Engineer: A glutamate juts from a helix at the binding site of our target, a bacterial plasmid stabilization system protein, with hydrophobic side chains nearby. The binder is a nanobody.

The target sequence is MKIEYHPAIEDELRQIIKYYKESSAGLGTEFLNEFERQVLKIADNPRRWVAVKGTIRRSLMRRFPYVIYFRLVNDETLRVTVVKHQRRHPKKGVNRR

The starting nanobody is EVQLVESGGGLVQPGGSLTLSCAASRFILSFYNTAWYRQAPGKKRELVAGIDIDGSTKYMDSVKGRFTISRDNAKNSVYLQMNSLRAEDTAVYYCARAGRGTNDLSDVDHWGQGTLVTVSS

In silico complex, binder last:
């Protein structure tokens, strides 16, 4: 399974990592490791996560209150579109392809 | 499993140029310190150029002014532009990712397969 990232993901991750770094020196790295682990888990069986709107699917991270939104571009390609706090406004990023 | 795949090596005359490419798979390259290393026959593998997560670059003295490391986040790739090539630049060039988000390029956790650069008349 190929993994693509919407261009906004890099900026979203940098903001989240900065937030956790201000709380604890190692916490930003832990977030990034957990995000990558979750994306690989999604890539192994992306259809395990039910569609929530159209083709958009979501996966909760275990250790952090963040949600990963993604879609299958085709049977061989996964595109990660949003990473946001689970309590942020639900419209943020929902129109991303 | 994460992957790094180098390309762009080949035979080139002294004074010539090559661009090496390294494509990353299954991780976001820009969140890791990355580097190019090289190994000539009978020699130790040595750091050539590095680029950190903030975009800062470093180079070994013998390549400064001739080589440029760069990163294209949209293509999830890192490049080494090599100009004014010399016979002493002949080596296998390796793309490397440093582990654990450190600024220390000596903590490589993943290597590419390598691409051969030969500088010869």
């Amino acid at each position: 399974m190929k993994i693509e990232y919407h261009p906004a993901i890099e900026d979203e991750l940098r903001q989240i990592i900065k937030y956790y770094k201000e709380s604890s020196a190692g916490l930003g790295t832990e977030f990034l490791n957990e995000f990558e682990r979750q994306v690989l888990k999604i890539a192994d069986n992306p259809r395990r996560w039910v569609a929530v709107k159209g083709t958009i699917r979501r996966s909760l991270m275990r250790r952090f209150p963040y949600v990963i939104y993604f879609r299958l571009v085709n049977d061989e390609t996964l595109r990660v579109t949003v990473v946001k706090h689970q309590r942020r406004h639900p419209k943020k990023g929902v129109n991303r392809r | 499993e994460v992957q790094l795949v180098e390309s762009g090596g080949g035979l080139v005359q002294p004074g010539g140029s090559l661009t090496l490419s390294c494509a990353a798979s299954r991780f976001i390259l820009s969140f890791y310190n990355t580097a190019w290393y090289r190994q000539a026959p009978g020699k130790k593998r040595e750091l050539v150029a590095g680029i950190d997560i903030d975009g800062s670059t470093k180079y070994m003295d013998s390549v400064k002014g001739r080589f440029t490391i760069s990163r294209d986040n949209a293509k999830n790739s890192v490049y080494l532009q090599m100009n004014s090539l010399r016979a002493e630049d002949t080596a296998v060039y390796y793309c490397a990712r440093a582990g654990r988000g450190t600024n220390d390029l000596s903590d490589v956790d993943h290597w590419g397969q390598g691409t051969l650069v030969t500088v010869s008349s």

Analyst: All structures and binding outcomes here are computed, with no experiment behind them. Numbering runs sequentially along each chain rather than following an antibody scheme. Each design is made from, and compared with, the best one so far, which we call the parent.

Engineer: Is there any binding benefit from R26I/S30Q, both in CDR1?

Analyst: None, the pair is a predicted liability. In the parent, R26 hydrogen-bonds to the backbone of target M1 and lies against target I3 and L40, while S30 hydrogen-bonds to target E10 and R14. The variant has no reliable placement on the target. Isoleucine cannot donate arginine's hydrogen bond, and glutamine may be too long for serine's spot, but neither can be blamed alone.

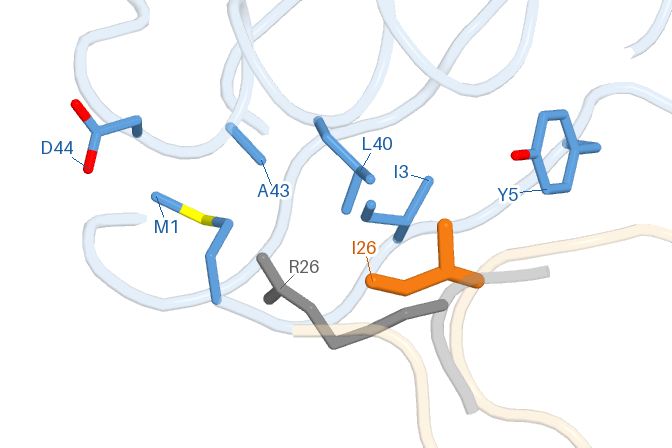
R26I is shown near target M1, I3 and L40, with the old side chain gray, the new one orange and target residues blue. The close-ups each come from a single predicted structure, whose polar contacts are dashed; the description keeps to bonds found in a majority of the models.

Engineer: Is I53S something I'd regret ordering, binding-wise?

Analyst: Not really, predicted binding is about the same. Neither isoleucine nor serine at this CDR2 position keeps a consistent contact with the target, which fits the lack of effect. The starting design remains the parent.

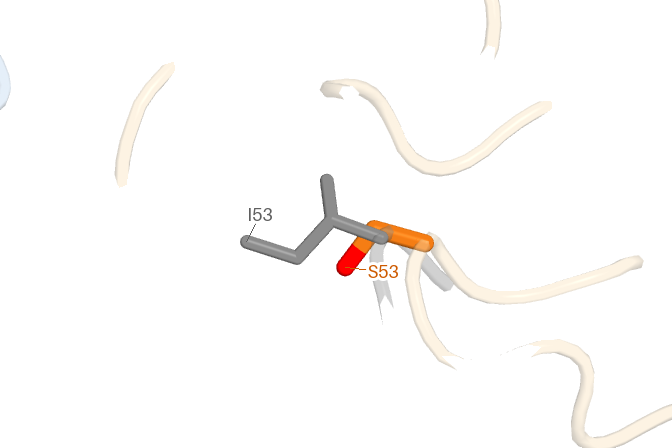
I53S is shown with no target residue close enough to be drawn.

Engineer: Estimate whether I28N improves, impairs or maintains binding.

Analyst: It likely impairs it, according to the prediction. The binder's I28, in CDR1, rests against Y5 on a target strand. Where asparagine would sit is uncertain, but a polar amide is presumably a poorer partner for that aromatic ring than a hydrocarbon side chain.

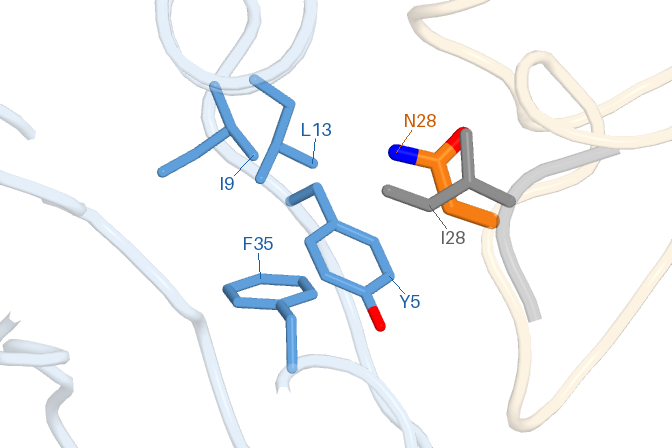
I28N is shown beside target Y5, I9, L13 and F35.

Engineer: Would F31H be a step backward for this binder?

Analyst: Yes, predicted binding worsens sharply. F31 in CDR1 nestles against target L13, I17 and L32, along with E10 and R14. The histidine variant yields no trustworthy pose. My inference is that a polar ring is a poor match for this largely hydrophobic patch.

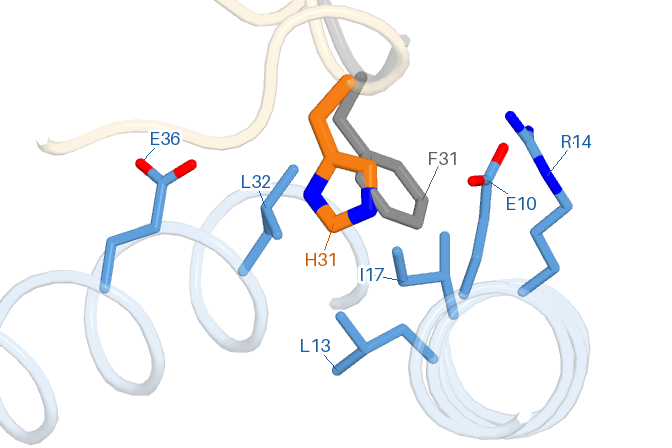
F31H is laid onto the parent's pose, among target E10, L13, R14, I17 and L32.

Engineer: What's the binding outcome of I28T?

Analyst: A predicted reduction. Threonine keeps isoleucine's branching near the backbone, but it is shorter and carries a hydroxyl. Its contacts can't be read with confidence, though it probably offers target Y5 less nonpolar surface.

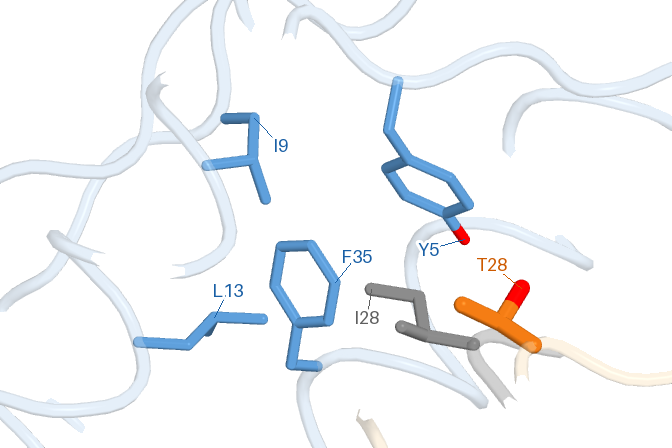
I28T is shown with target Y5, I9, L13 and F35.

Engineer: Any binding benefit from R26L?

Analyst: None, it's a liability in the prediction, and the complex is too uncertain to describe. Leucine might stand in for the hydrocarbon part of arginine against target I3 and L40, but its side chain cannot hydrogen-bond to the backbone of target M1. That may be the cost.

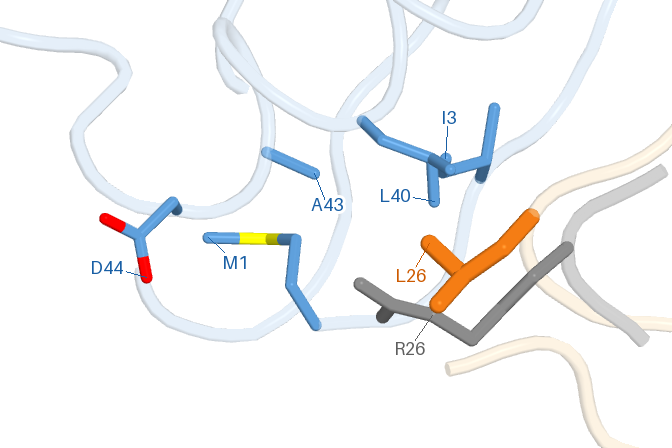
R26L is shown near target M1, I3, L40, A43 and D44.

Engineer: Would I regret ordering I28V?

Analyst: Probably, since computed binding gets worse. There is no dependable pose to inspect, but valine is nonpolar and only one carbon smaller than isoleucine. Taken with asparagine and threonine, it suggests that packing against target Y5 depends on reach as well as hydrophobicity.

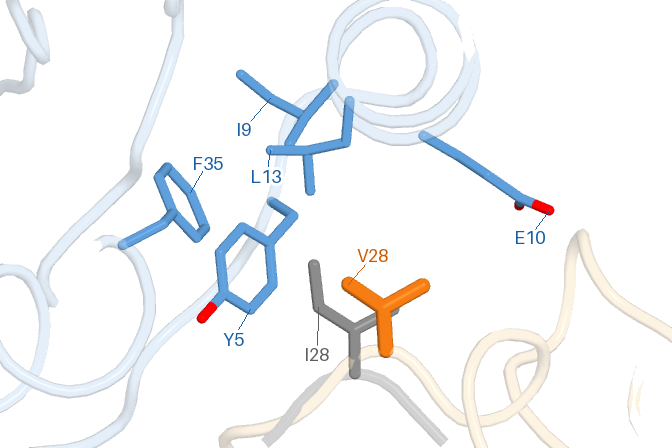
I28V is shown beside target Y5, I9, E10, L13 and F35.

Engineer: Do you estimate that S30R improves, impairs or maintains binding?

Analyst: It's expected to impair it. The binder's S30 hydrogen-bonds to target E10 and R14, and its backbone also bonds to R14. The variant's placement is unresolved. Arginine could in principle pair with the glutamate, but it may be too bulky here, and it would bring a positive charge near target R14.

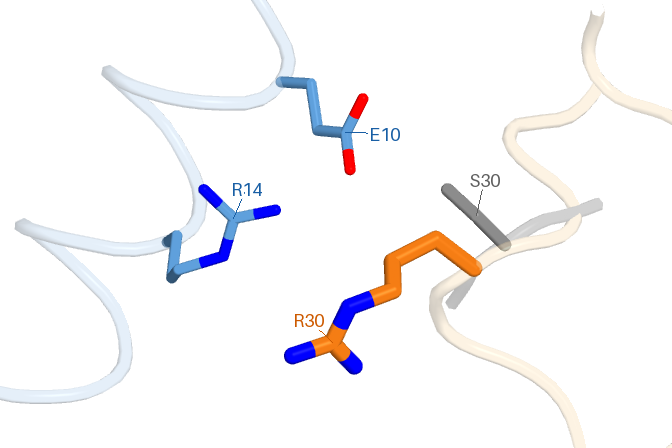
S30R is shown with target E10 and R14.

Engineer: Would Y32R be a step backward?

Analyst: No, it's a large predicted step forward. The binder's Y32, in CDR1, leans on target E36, a helix glutamate, and hydrogen-bonds to it. Arginine instead forms a salt bridge with E36 and a hydrogen bond to target N33. The binder's R97, in CDR3, also gains a salt bridge to E36, while S30 loses a hydrogen bond to target R14. Matching the acid with positive charge plausibly outweighs that loss. This design becomes the parent.

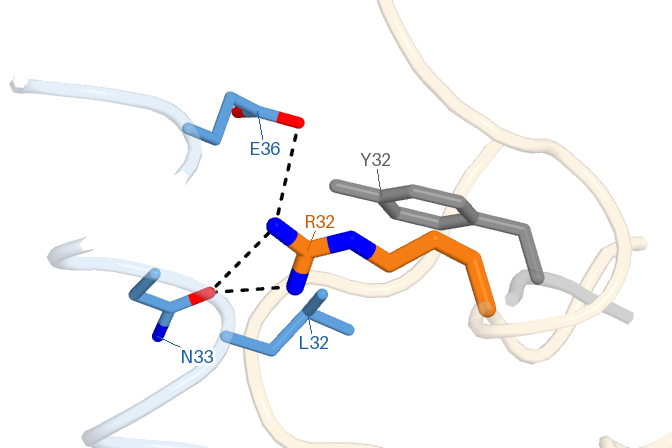
Y32R is shown beside target L32, N33 and E36.

Engineer: What's the binding outcome of R32Y/D107S?

Analyst: A large predicted reduction. Tyrosine resumes its old contacts with target E36, and the salt bridges from binder R32 and R97 disappear. Binder S30 regains its bond to target R14, and binder R100 reaches target L32 and N33, but these don't compensate. Position 107 in CDR3 has no lasting target contact with either residue, so the reversal at 32 is the likelier cause, although D107S isn't tested alone.

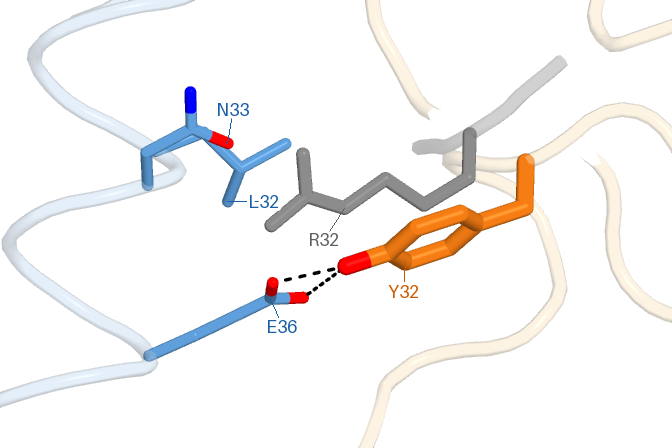
R32Y is shown with target L32, N33 and E36.

Engineer: Does R32M bring any binding benefit?

Analyst: No, it's a predicted liability. Methionine is long and flexible like arginine, but it loses the salt bridge to target E36 and the hydrogen bond to target N33, and finds no stable contact in exchange. Arginine's charged tip seems to be what counts.

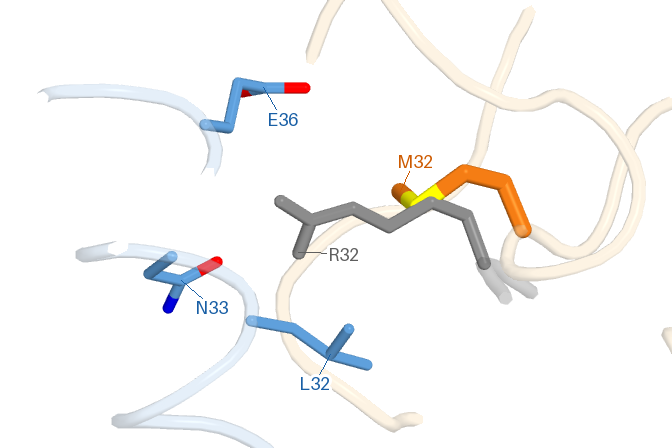
R32M is shown near target L32, N33 and E36.

Engineer: Is R26G an order I'd regret?

Analyst: Very probably, as modelled binding gets much worse and no convincing pose emerges. Glycine has no side chain to reach the backbone of target M1 or cover target I3 and L40. It may also loosen CDR1.

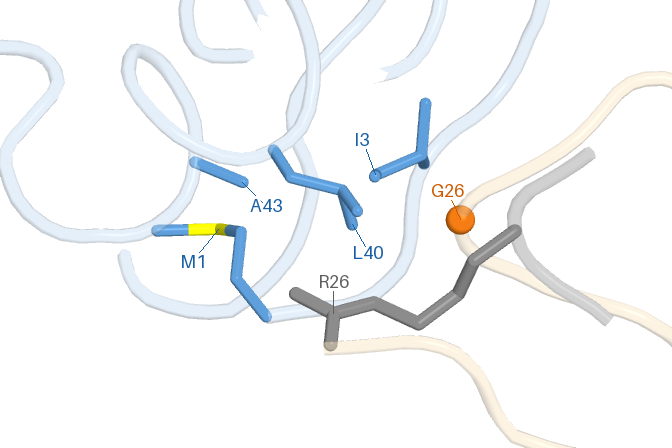
R26G is shown with target M1, I3, L40 and A43.

Engineer: Estimate whether I53S, on the current parent, improves, impairs or maintains binding.

Analyst: It likely improves it, by the prediction. Here the binder's I53 just grazes target K21, and serine holds no steady contact, so the contacts don't explain the gain. The same substitution is neutral in the starting design, which shows that an outcome can depend on the rest of the sequence. The parent now carries Y32R/I53S.

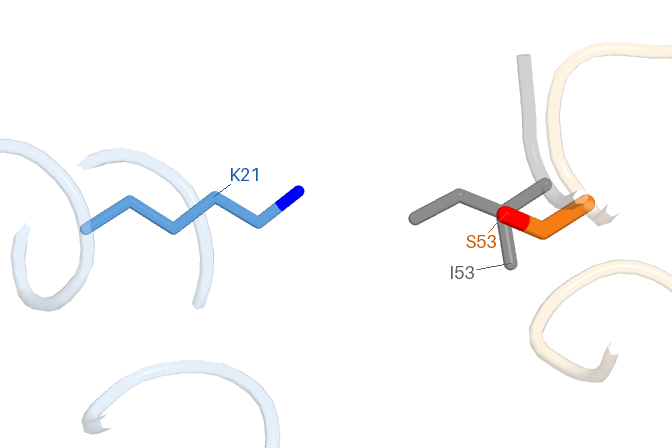
I53S is shown near target K21.

Engineer: Would F27K set this binder back?

Analyst: Yes, predicted binding worsens greatly, and the variant can't be placed reliably. F27 only brushes target Y5 and E36, so its direct contacts hardly account for that. The ring may support the shape of CDR1, which a flexible, charged lysine would do poorly.

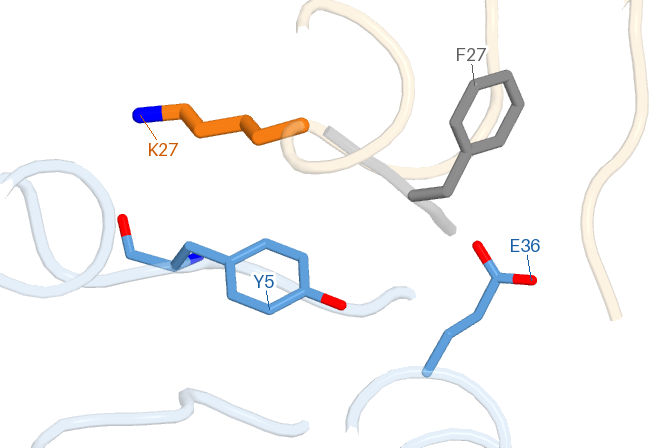
F27K is laid onto the parent's pose, beside target Y5 and E36.

Engineer: What happens to binding with R97K?

Analyst: A large predicted reduction. Lysine keeps the charge but loses the salt bridge to target E36, and the binder's framework V2 also loses its packing there. New contacts don't make up for it: the binder's I28 backbone bonds to target E36, its S30 bonds to target E10, and its R100 touches target N33. Arginine's longer reach and broad, flat tip are probably needed to engage the carboxylate from here.

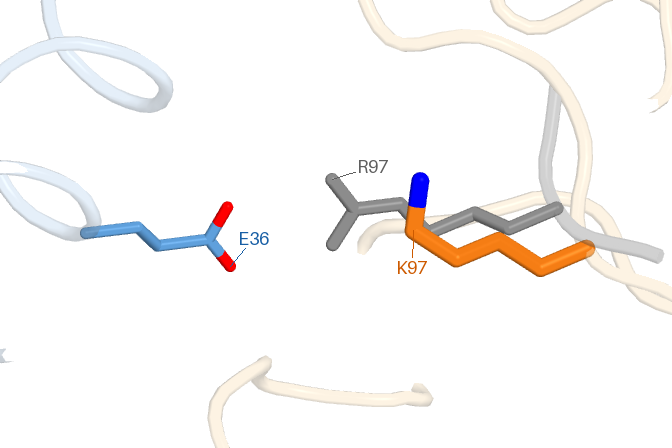
R97K is shown with target E36.

Engineer: Any binding benefit from R26L on this parent?

Analyst: None, it's a severe predicted liability. Leucine sits against target I3, E36 and V39, and its backbone bonds to target Y5, but arginine's contacts with target M1 and L40 are gone. Binder F27 gains packing on target E36 as binder V2 loses it, and S30 gains a bond to target E10. Leucine fares poorly on both parents, suggesting that nonpolar packing cannot replace arginine's reach and hydrogen bond.

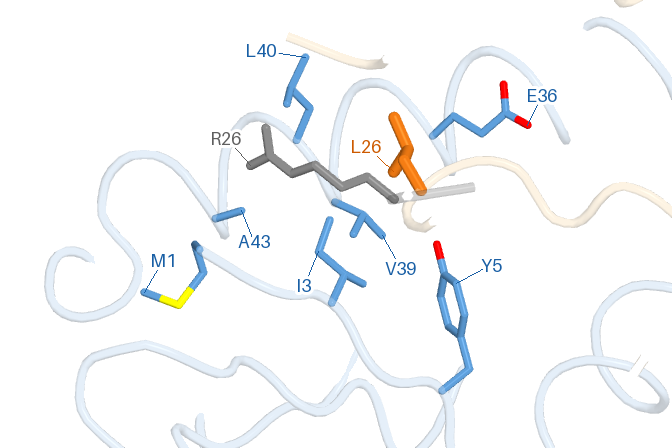
R26L is shown among target M1, I3, Y5, E36, V39 and L40.

Engineer: Is F31L/G101L something I'd regret ordering?

Analyst: No, it improves predicted binding and becomes the parent. L31 keeps the packing on target E10, L13, R14 and L32, giving up only I17. The binder's R26 gains a backbone hydrogen bond to target Y5, and its S30 gains a bond to target E10 and a backbone bond to target R14. Position 101 in CDR3 has no persistent target contact before or after. A smaller, still hydrophobic residue at 31 may let CDR1 settle better, but neither substitution can be credited alone.

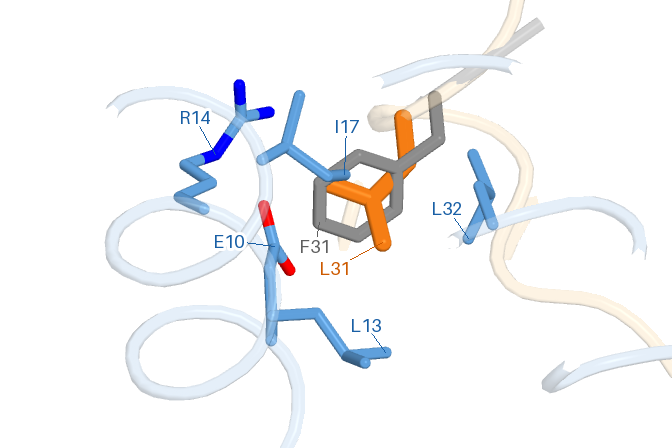
F31L is shown among target E10, L13, R14, I17 and L32.

Engineer: Would you expect F27L to improve, impair or maintain binding?

Analyst: It's predicted to impair it badly. Leucine packs against target E36, which phenylalanine only skims, while the binder's V2 loses its contact with that glutamate. Since both lysine and leucine fall far short, I infer that the ring's size or shape matters, perhaps in organizing its neighbors.

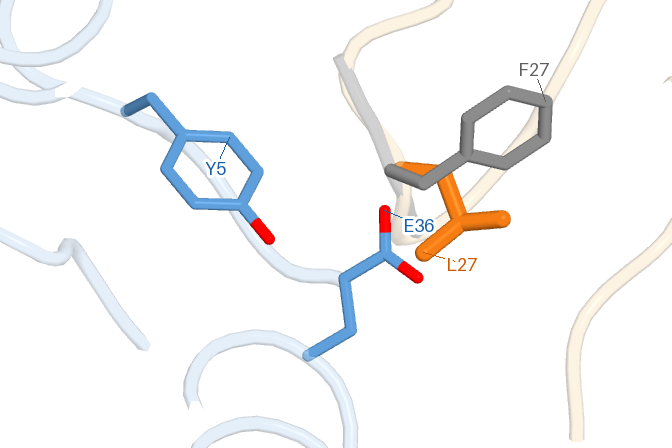
F27L is shown beside target Y5 and E36.

Engineer: Which design comes out best overall?

Analyst: The one carrying F31L/Y32R/I53S/G101L. Its predicted binding is far better than the starting design's, and its interface is modelled with confidence.

Its sequence is EVQLVESGGGLVQPGGSLTLSCAASRFILSLRNTAWYRQAPGKKRELVAGIDSDGSTKYMDSVKGRFTISRDNAKNSVYLQMNSLRAEDTAVYYCARAGRLTNDLSDVDHWGQGTLVTVSS

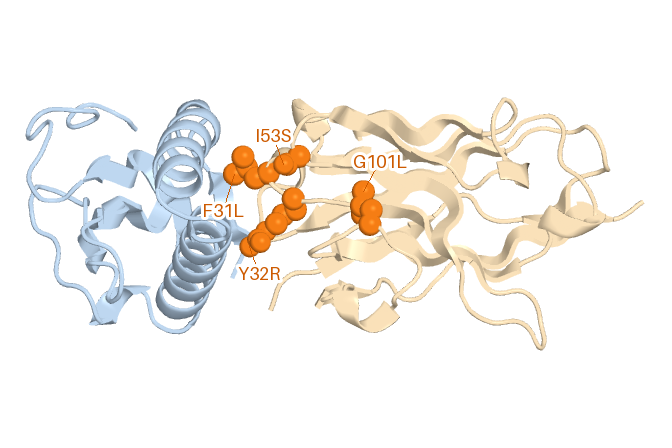
The whole final complex is shown with the target pale blue, the binder pale orange and the side chains that differ from the start as orange spheres.

Engineer: So what does this target want from a binder?

Analyst: The predictions favor an interface carried mainly by CDR1, with arginines at binder positions 32 and 97 converging on target E36. In the final design, R32 also bonds to target N33 and rests on target L32, while framework V2 packs against E36. Uncharged replacements at 32 do worse, and at 97 even lysine is inadequate.

They also favor arginine at 26, spanning target I3 and L40 to reach the M1 backbone, phenylalanine at 27, isoleucine at 28 against target Y5 and E10, and a small hydrogen-bonding serine at 30 beside target E10 and R14. Position 31 suits a hydrophobic side chain against target L13 and L32, with leucine preferred when accompanied by L101. Serine at 53 helps once R32 is present, and its backbone bonds to target R14 in the final complex. The binder's framework R71 lies close to that same positive residue, a possible repulsion that no design tests.

The predictions argue against polar residues at 28 or 31, a long side chain at 30, and shortening 26 or 28. They also argue against replacing the ring at 27, however lightly it touches the target.